Client: The target is YfaZ, from Gammaproteobacteria, and the site spans several strands and their adjoining loops.

Target sequence: MPTSANDIELAISNDMIDLRFRAEYERDFSGTFAFLHADFKDIESDQVSYGFETRGQIENVIVKLGSRLFFIDAGRADGFGAALGVGAEAFIVEKVSATGQFYYSPQIITGGDLESTLDAEVRVNYQLIENGALFIGYRVYEIDAEKGGSVDIYDDPYLGIKFTF

Starting nanobody: DVQLVESGGGVVQPGGSLRLSCVASGYTLRPQIMGWYRQAPGKEREKVAHILSNGVTSYADSAKGRFTISRDESKNTVYLQMNSLRPEDTAAYYCRAIYSLDPHPYWGQGTLVTVSS

Modelled complex:
Amino acid sequence: MPTSANDIELAISNDMIDLRFRAEYERDFSGTFAFLHADFKDIESDQVSYGFETRGQIENVIVKLGSRLFFIDAGRADGFGAALGVGAEAFIVEKVSATGQFYYSPQIITGGDLESTLDAEVRVNYQLIENGALFIGYRVYEIDAEKGGSVDIYDDPYLGIKFTF
Amino acid sequence: DVQLVESGGGVVQPGGSLRLSCVASGYTLRPQIMGWYRQAPGKEREKVAHILSNGVTSYADSAKGRFTISRDESKNTVYLQMNSLRPEDTAAYYCRAIYSLDPHPYWGQGTLVTVSS
């Protein structure tokens, strides 16, 4: 039985573009390449990342554990690091679902000007067609920098589409 | 690999009943959505019913009142109780499962249901 193992997501707002390409290596193990561009509160940021996720299940909720490597240029500060995260997904009805994830990078696995990073989001998704979904979400991406406190990369809602192939 | 194995099809007279079963195996996660589709000769495959892991069900209009979908979560099994069968219910019946929001539907090989006088 053939199955689709890949997807592309595009998330946008007035201040953000986020592109993600996900490939499934095994049924419960996947990799994601992502590019983030944000221009939020006069701070322009660009990030590339690559990460891995595995998934399990608690009752009727899919849970995810993940890691990612990232490089970010946030204006006056450049940095890189590794982040660890958790996520969850649940169907509400056949075509409507909720998802969320939270990634954190403490100082011991960051470099450059970074002390820590926190990247969290939640979404409501609608499966418009078999291989296509729409979503609305809210994302908080915050970086603590060694040279001057907290920087908000993004803190707002966004819209997006997901295409599976 | 994920496998869905249907059983319970056969030949029945109009007004009869059949109970279809589908067992999902080959994955440590339980399916989030399981359901039944059917395809009559010369027609497109159509949904009959589905059931989510949270218990939410949905039925096609042609099935409401006659068919009941249920699942046994301990056995990764979905059932379709078909009552008051009509000749137009004659079709190959396929089990379908979705394990996550990445829409990777899995299909069984099908079981034939023939309603004939």

Consultant: All structures and outcomes here are computed predictions, plausible but unmeasured. Numbering runs sequentially along each chain, without an antibody scheme. Substituted residues are the binder's, and the partners they touch are the target's. Each design modifies the best so far, called the template.

Client: Binder Asn54 hydrogen-bonds to target Ile92's backbone, and Leu101 rests against Glu89 and Phe91. Do arginine in place of Asn54 and isoleucine in place of Leu101 weaken or strengthen association?

Consultant: Neither, by prediction, so the template stays. Arg54 adds a bond to Phe91's backbone, while Ile101 packs similarly but loses a backbone bond to Glu89. These may cancel.

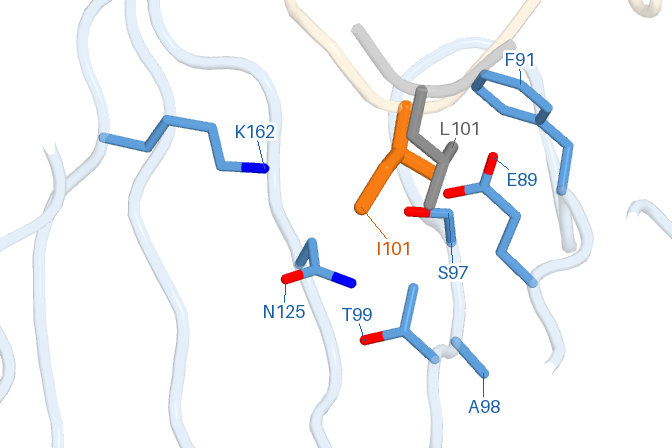
Isoleucine (orange) in place of Leu101 (gray), with target Glu89, Phe91 and Ser97 (blue). These views use one predicted model apiece and draw its polar contacts as dashes; the text goes by what most predictions agree on, which may be fewer bonds.

Client: In CDR1, Tyr27 hydrogen-bonds to target Arg27 and Arg55, and Gln32 touches Ile62 and Phe91. Do lysine in place of Tyr27 and arginine in place of Gln32 make association less stable?

Consultant: Yes, predicted stability falls sharply, and no reliable pose emerges. Added positive charge may suit neither the arginines nor the hydrophobic patch.

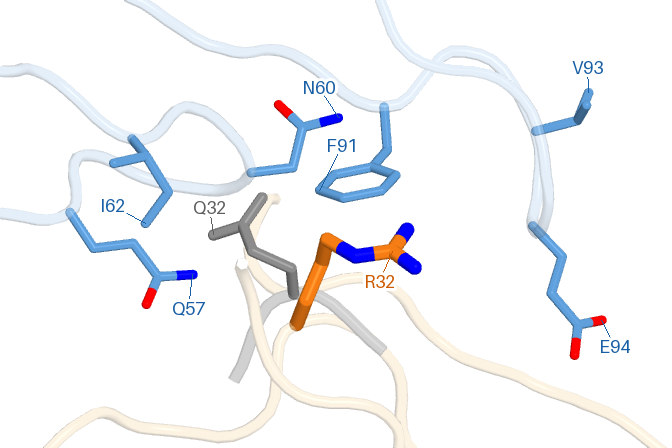
Arginine in place of Gln32, with target Ile62 and Phe91.

Client: Leu52 touches target Val93, Asn54 bonds to Ile92, and Asp102 forms salt bridges with Arg22, Arg55 and Lys162. Would arginine in place of Leu52, leucine in place of Asn54 and histidine in place of Asp102 be a step backward?

Consultant: Yes, predicted binding worsens greatly. The binder cannot be placed reliably, so lost salt bridges and hydrophobic packing are only suspects.

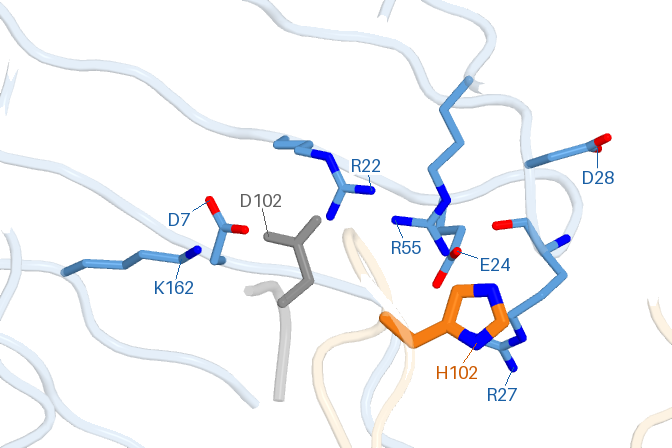
Histidine in place of Asp102, overlaid on the earlier pose, with target Arg22, Arg55 and Lys162.

Client: Leu29 lies along target Arg55, Gly56 and Gln57, while Ile98 grazes Phe91. What happens with glycine in place of Leu29 and valine in place of Ile98?

Consultant: Predicted binding decreases steeply, leaving the pose uncertain. Both remove nonpolar bulk, and glycine may also loosen CDR1.

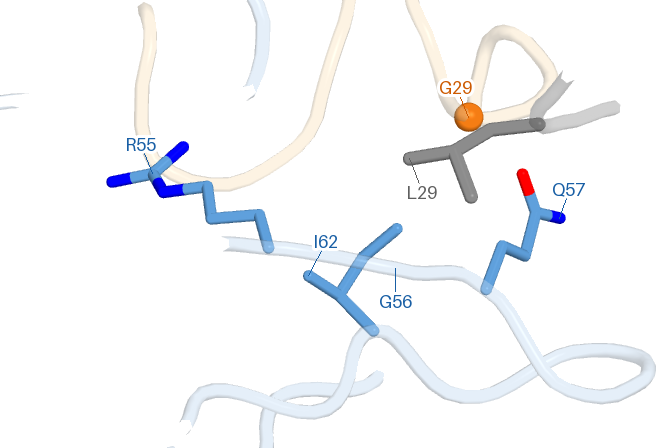
Glycine in place of Leu29, with target Arg55, Gly56 and Gln57.

Client: Ile33 meets target Phe91 and Glu94, and Tyr99 brushes Ile62. Do valine in place of Ile33 and arginine in place of Tyr99 undermine the template?

Consultant: Yes, severely in the model, with no dependable pose. Thinner packing or a charge near the hydrophobic patch could be responsible.

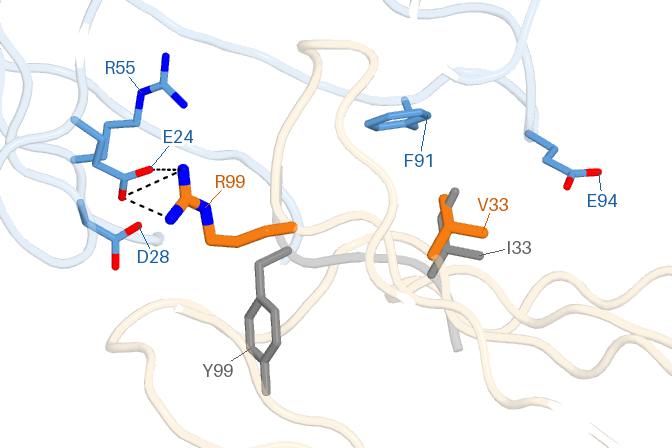
Valine in place of Ile33 and arginine in place of Tyr99, with target Arg55, Phe91 and Glu94.

Client: In CDR3, Leu101 contacts target Glu89 and Phe91, and His104 bonds to Ser4. Do isoleucine in place of Leu101 and proline in place of His104 weaken or strengthen association?

Consultant: They strengthen predicted association, and this becomes the template. Ile101 keeps both partners, Pro104 makes little contact, and binder Pro105 reaches Glu130. Contacts explain little, though proline may stiffen the loop.

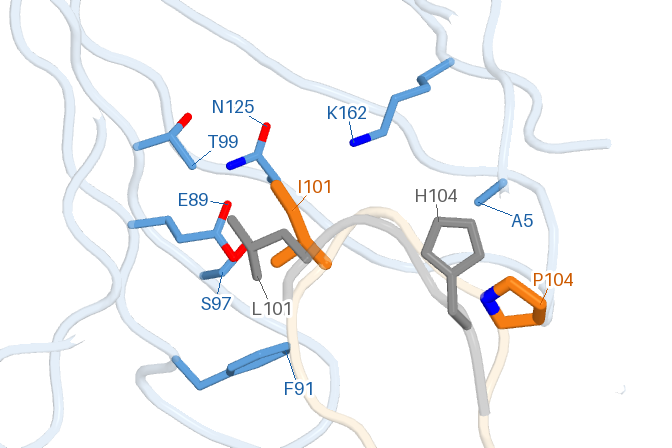
Isoleucine in place of Leu101 and proline in place of His104, with target Ala5, Glu89 and Phe91.

Client: Arg30 bonds to target Glu59's backbone, Ser53 bonds to Asn60, and Ile101 touches Phe91. Do glutamate in place of Arg30, threonine in place of Ser53 and phenylalanine in place of Ile101 destabilize association?

Consultant: Yes, modelled stability drops. Phe101 reaches further, to Asn125 and Gln127, but the Glu59 and Asn60 bonds disappear, perhaps outweighing that packing.

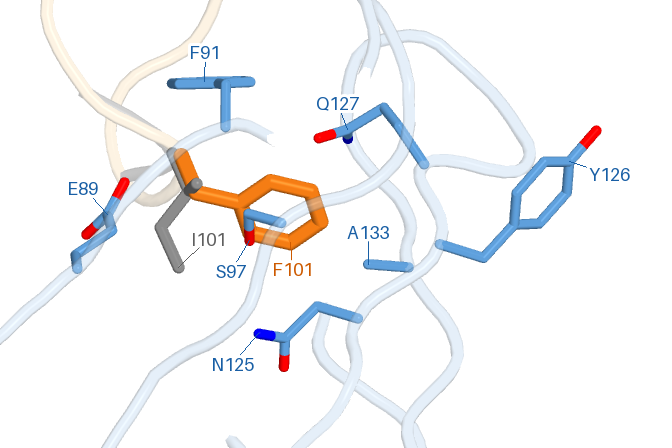
Phenylalanine in place of Ile101, with target Phe91, Asn125 and Gln127.

Client: Tyr27 bonds to target Arg27 and Arg55, Ser53 to Asn60, and Ile101 to Glu89. Would phenylalanine in place of Tyr27, arginine in place of Ser53 and leucine in place of Ile101 be a step backward?

Consultant: Yes, predicted binding worsens. Phe27 loses tyrosine's hydrogen bonds, Arg53 bonds to Glu59 instead, and Leu101 adds Ser97 contact. The altered bonding may be the cost.

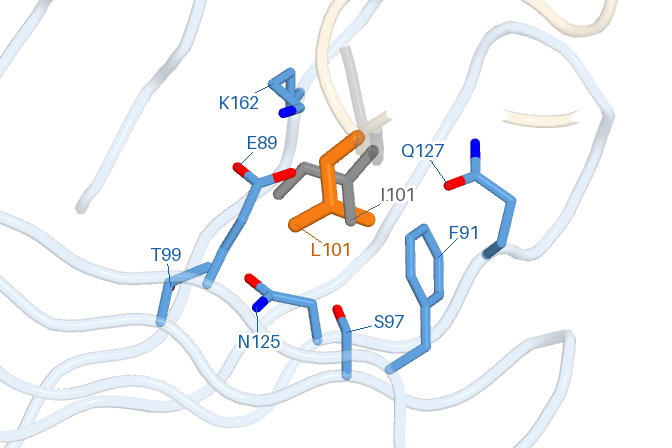
Leucine in place of Ile101, with target Glu89, Phe91 and Ser97.

Client: Arg96 pairs with target Glu94, and Ser100 bonds to Arg55. What happens with phenylalanine in place of Arg96 and tryptophan in place of Ser100?

Consultant: Computed binding decreases drastically, without a trustworthy pose. Bulky rings probably sacrifice these polar contacts and crowd the interface.

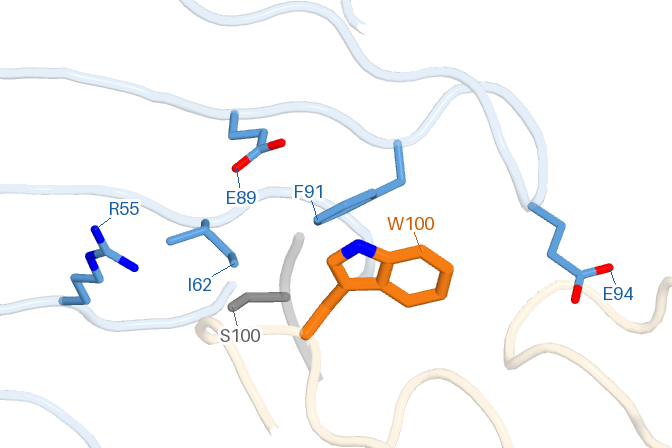
Tryptophan in place of Ser100, with target Arg55, Glu89 and Phe91.

Client: His50 bonds to target Glu94, and Pro103 skims Ala5 and Arg55. Do tyrosine in place of His50 and aspartate in place of Pro103 undermine the template?

Consultant: No, they are predicted to build on it, and both carry forward. Tyr50 rests against Glu94, while Asp103 forms a salt bridge with Arg55 despite nearby Glu24. That bridge and new CDR3 bonds to Glu89 and Lys162 plausibly help.

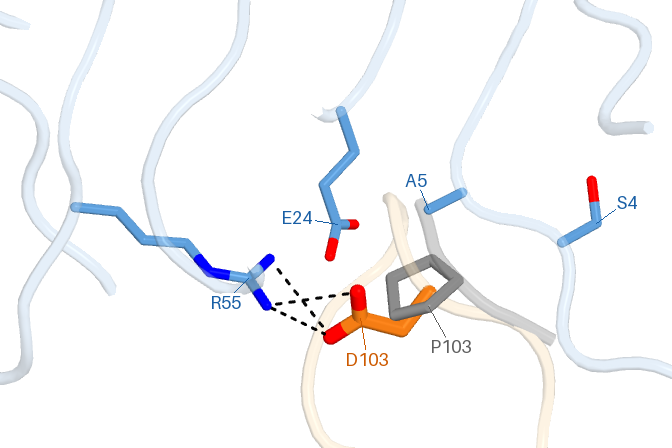
Aspartate in place of Pro103, with target Glu24 and Arg55.

Client: Ser53 bonds to target Asn60, and Asp102 now pairs with Lys64 and Lys162, near acidic Asp7 and Glu89. Do alanine in place of Ser53 and glycine in place of Asp102 weaken or strengthen association?

Consultant: They weaken it in the model. Gly102 makes backbone bonds to Gln127, Gly132 and Thr164, apparently too little here to offset the lost salt bridges and serine bond.

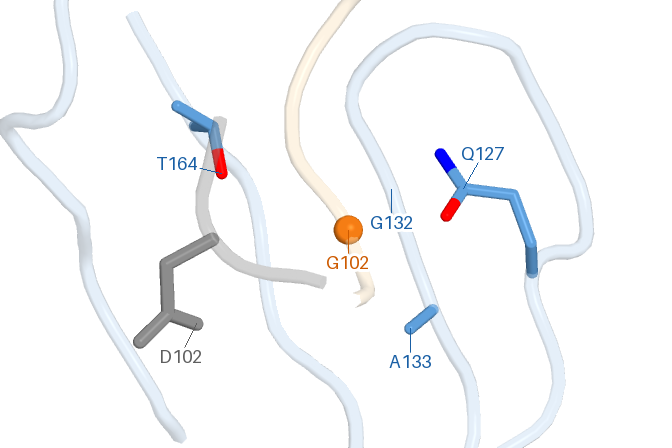
Glycine in place of Asp102, the old binder overlaid on the new pose, with target Gln127, Gly132 and Thr164.

Client: Leu29 touches target Arg55 and Gly56, and Leu52 touches Phe91 and Val93. Do arginine in place of Leu29 and phenylalanine in place of Leu52 make association less stable?

Consultant: Yes, predicted stability declines. Phe52 keeps its partners. Arg29 pairs with Asp28 but approaches Arg55, which loses its bonds to binder Tyr27 and Asp103, suggesting charge repulsion.

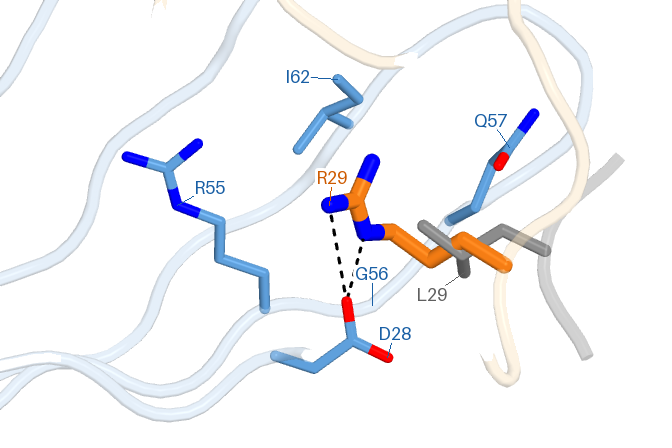
Arginine in place of Leu29, with target Asp28 and Arg55.

Client: Tyr50 contacts target Glu94, Asn54 grazes Ile92, and Pro105 meets Glu130. Would phenylalanine in place of Tyr50, serine in place of Asn54 and tyrosine in place of Pro105 be a step backward?

Consultant: No, the prediction is more like standing still, so the template stays. Phe50 still meets Glu94 and Tyr105 adds Gln127, perhaps balancing binder Arg96's lost salt bridge.

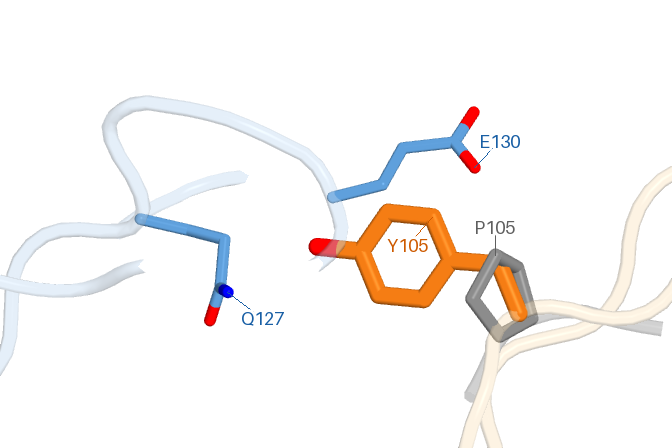
Tyrosine in place of Pro105, with target Gln127 and Glu130.

Client: Val56 brushes target Ile92 and Val93, and Tyr106 touches Thr3. What happens with leucine in place of Val56 and histidine in place of Tyr106?

Consultant: Predicted binding stays put, as does the template. Both new side chains only skim the target, suggesting peripheral positions.

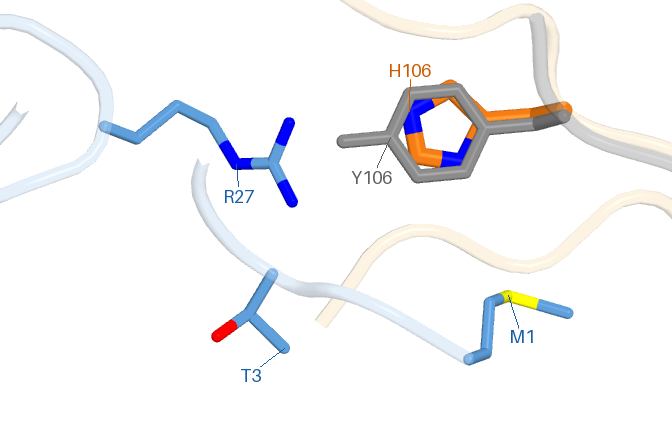
Histidine in place of Tyr106, with target Thr3 and Arg27.

Client: Tyr27 bonds to target Asp28 and Arg55, Ile101 to Glu89 and Lys162, and Pro104 has no lasting partner. Do phenylalanine in place of Tyr27, valine in place of Ile101 and threonine in place of Pro104 undermine the template?

Consultant: No, the design keeps pace in the model, without replacing it. Val101 retains the backbone bonds, and Thr104 meets Asn131 and Thr164, possibly offsetting the bonds Phe27 cannot make.

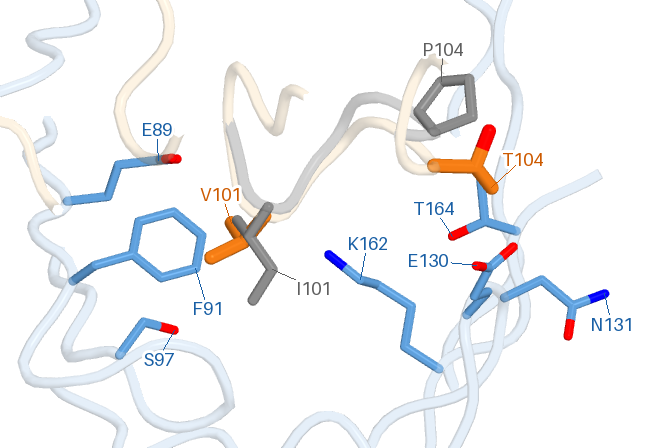
Valine in place of Ile101 and threonine in place of Pro104, with target Glu89, Asn131 and Thr164.

Client: Leu52 sits against target Phe91 and Val93, and Tyr106 against Thr3. Do tyrosine in place of Leu52 and histidine in place of Tyr106 weaken or strengthen association?

Consultant: They weaken predicted association. Tyr52 trades Phe91 packing for a bond to Glu94's backbone, and His106 loses steady contact. Since histidine is tolerated alongside Leu56, tyrosine is the likelier cause.

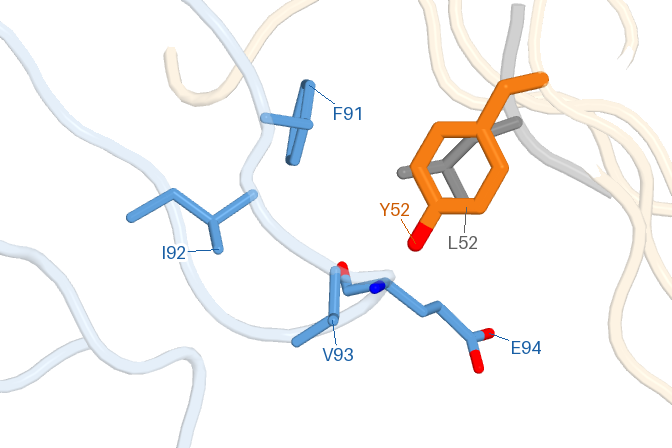
Tyrosine in place of Leu52, with target Phe91, Val93 and Glu94.

Client: Leu29 touches target Arg55 and Gly56, Arg30 bonds to Gln57 and Glu59, and Asp102 pairs with Lys64 and Lys162. Do valine in place of Leu29, tyrosine in place of Arg30 and glycine in place of Asp102 destabilize association?

Consultant: No, predicted association becomes more stable, and all three carry forward. Val29 and Tyr30 both lie against Gln57, while Gly102 again bonds to Gln127, Gly132 and Thr164. The design pairing Gly102 with Ala53 has those same bonds yet fares worse, so the CDR1 packing or retained Ser53 may make the difference.

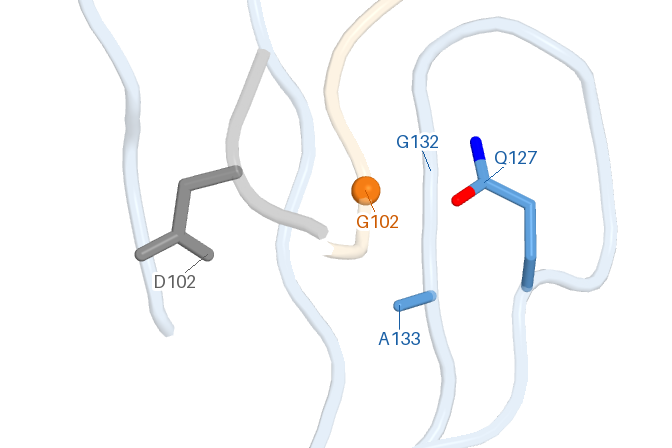
Glycine in place of Asp102, the old binder overlaid on the new pose, with target Gln127, Gly132 and Ala133.

Client: Which design is best overall?

Consultant: That last one, predicted to be far better than the start: DVQLVESGGGVVQPGGSLRLSCVASGYTVYPQIMGWYRQAPGKEREKVAYILSNGVTSYADSAKGRFTISRDESKNTVYLQMNSLRPEDTAAYYCRAIYSIGDPPYWGQGTLVTVSS

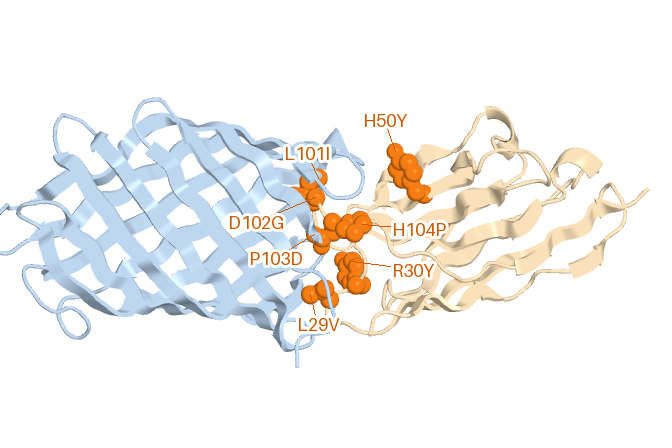
The final complex, with the target pale blue, the binder pale orange and side chains differing from the start as orange spheres.

Client: What does this target want from a binder?

Consultant: In CDR1, the predictions favor an aromatic at 27, an aliphatic side chain at 29 and tyrosine at 30, covering the target around Arg27 and from Arg55 to Glu59. Around target Phe91, Val93 and Glu94, they favor Gln32, Ile33, Leu52, an aromatic at 50 and positively charged Arg96, with Ser53 bonding to nearby Asn60.

In CDR3, they favor small, polar Ser100 and branched, nonpolar Ile101, followed by glycine, aspartate and proline. This stretch bonds extensively through its backbone, and Asp103 ends up paired with target Lys162.

They discourage positive charge at binder positions 27, 29, 32, 52 and 99, glycine at 29, and large rings at 52, 96 and 100. Because the substitutions come in groups, each single-position preference remains an inference.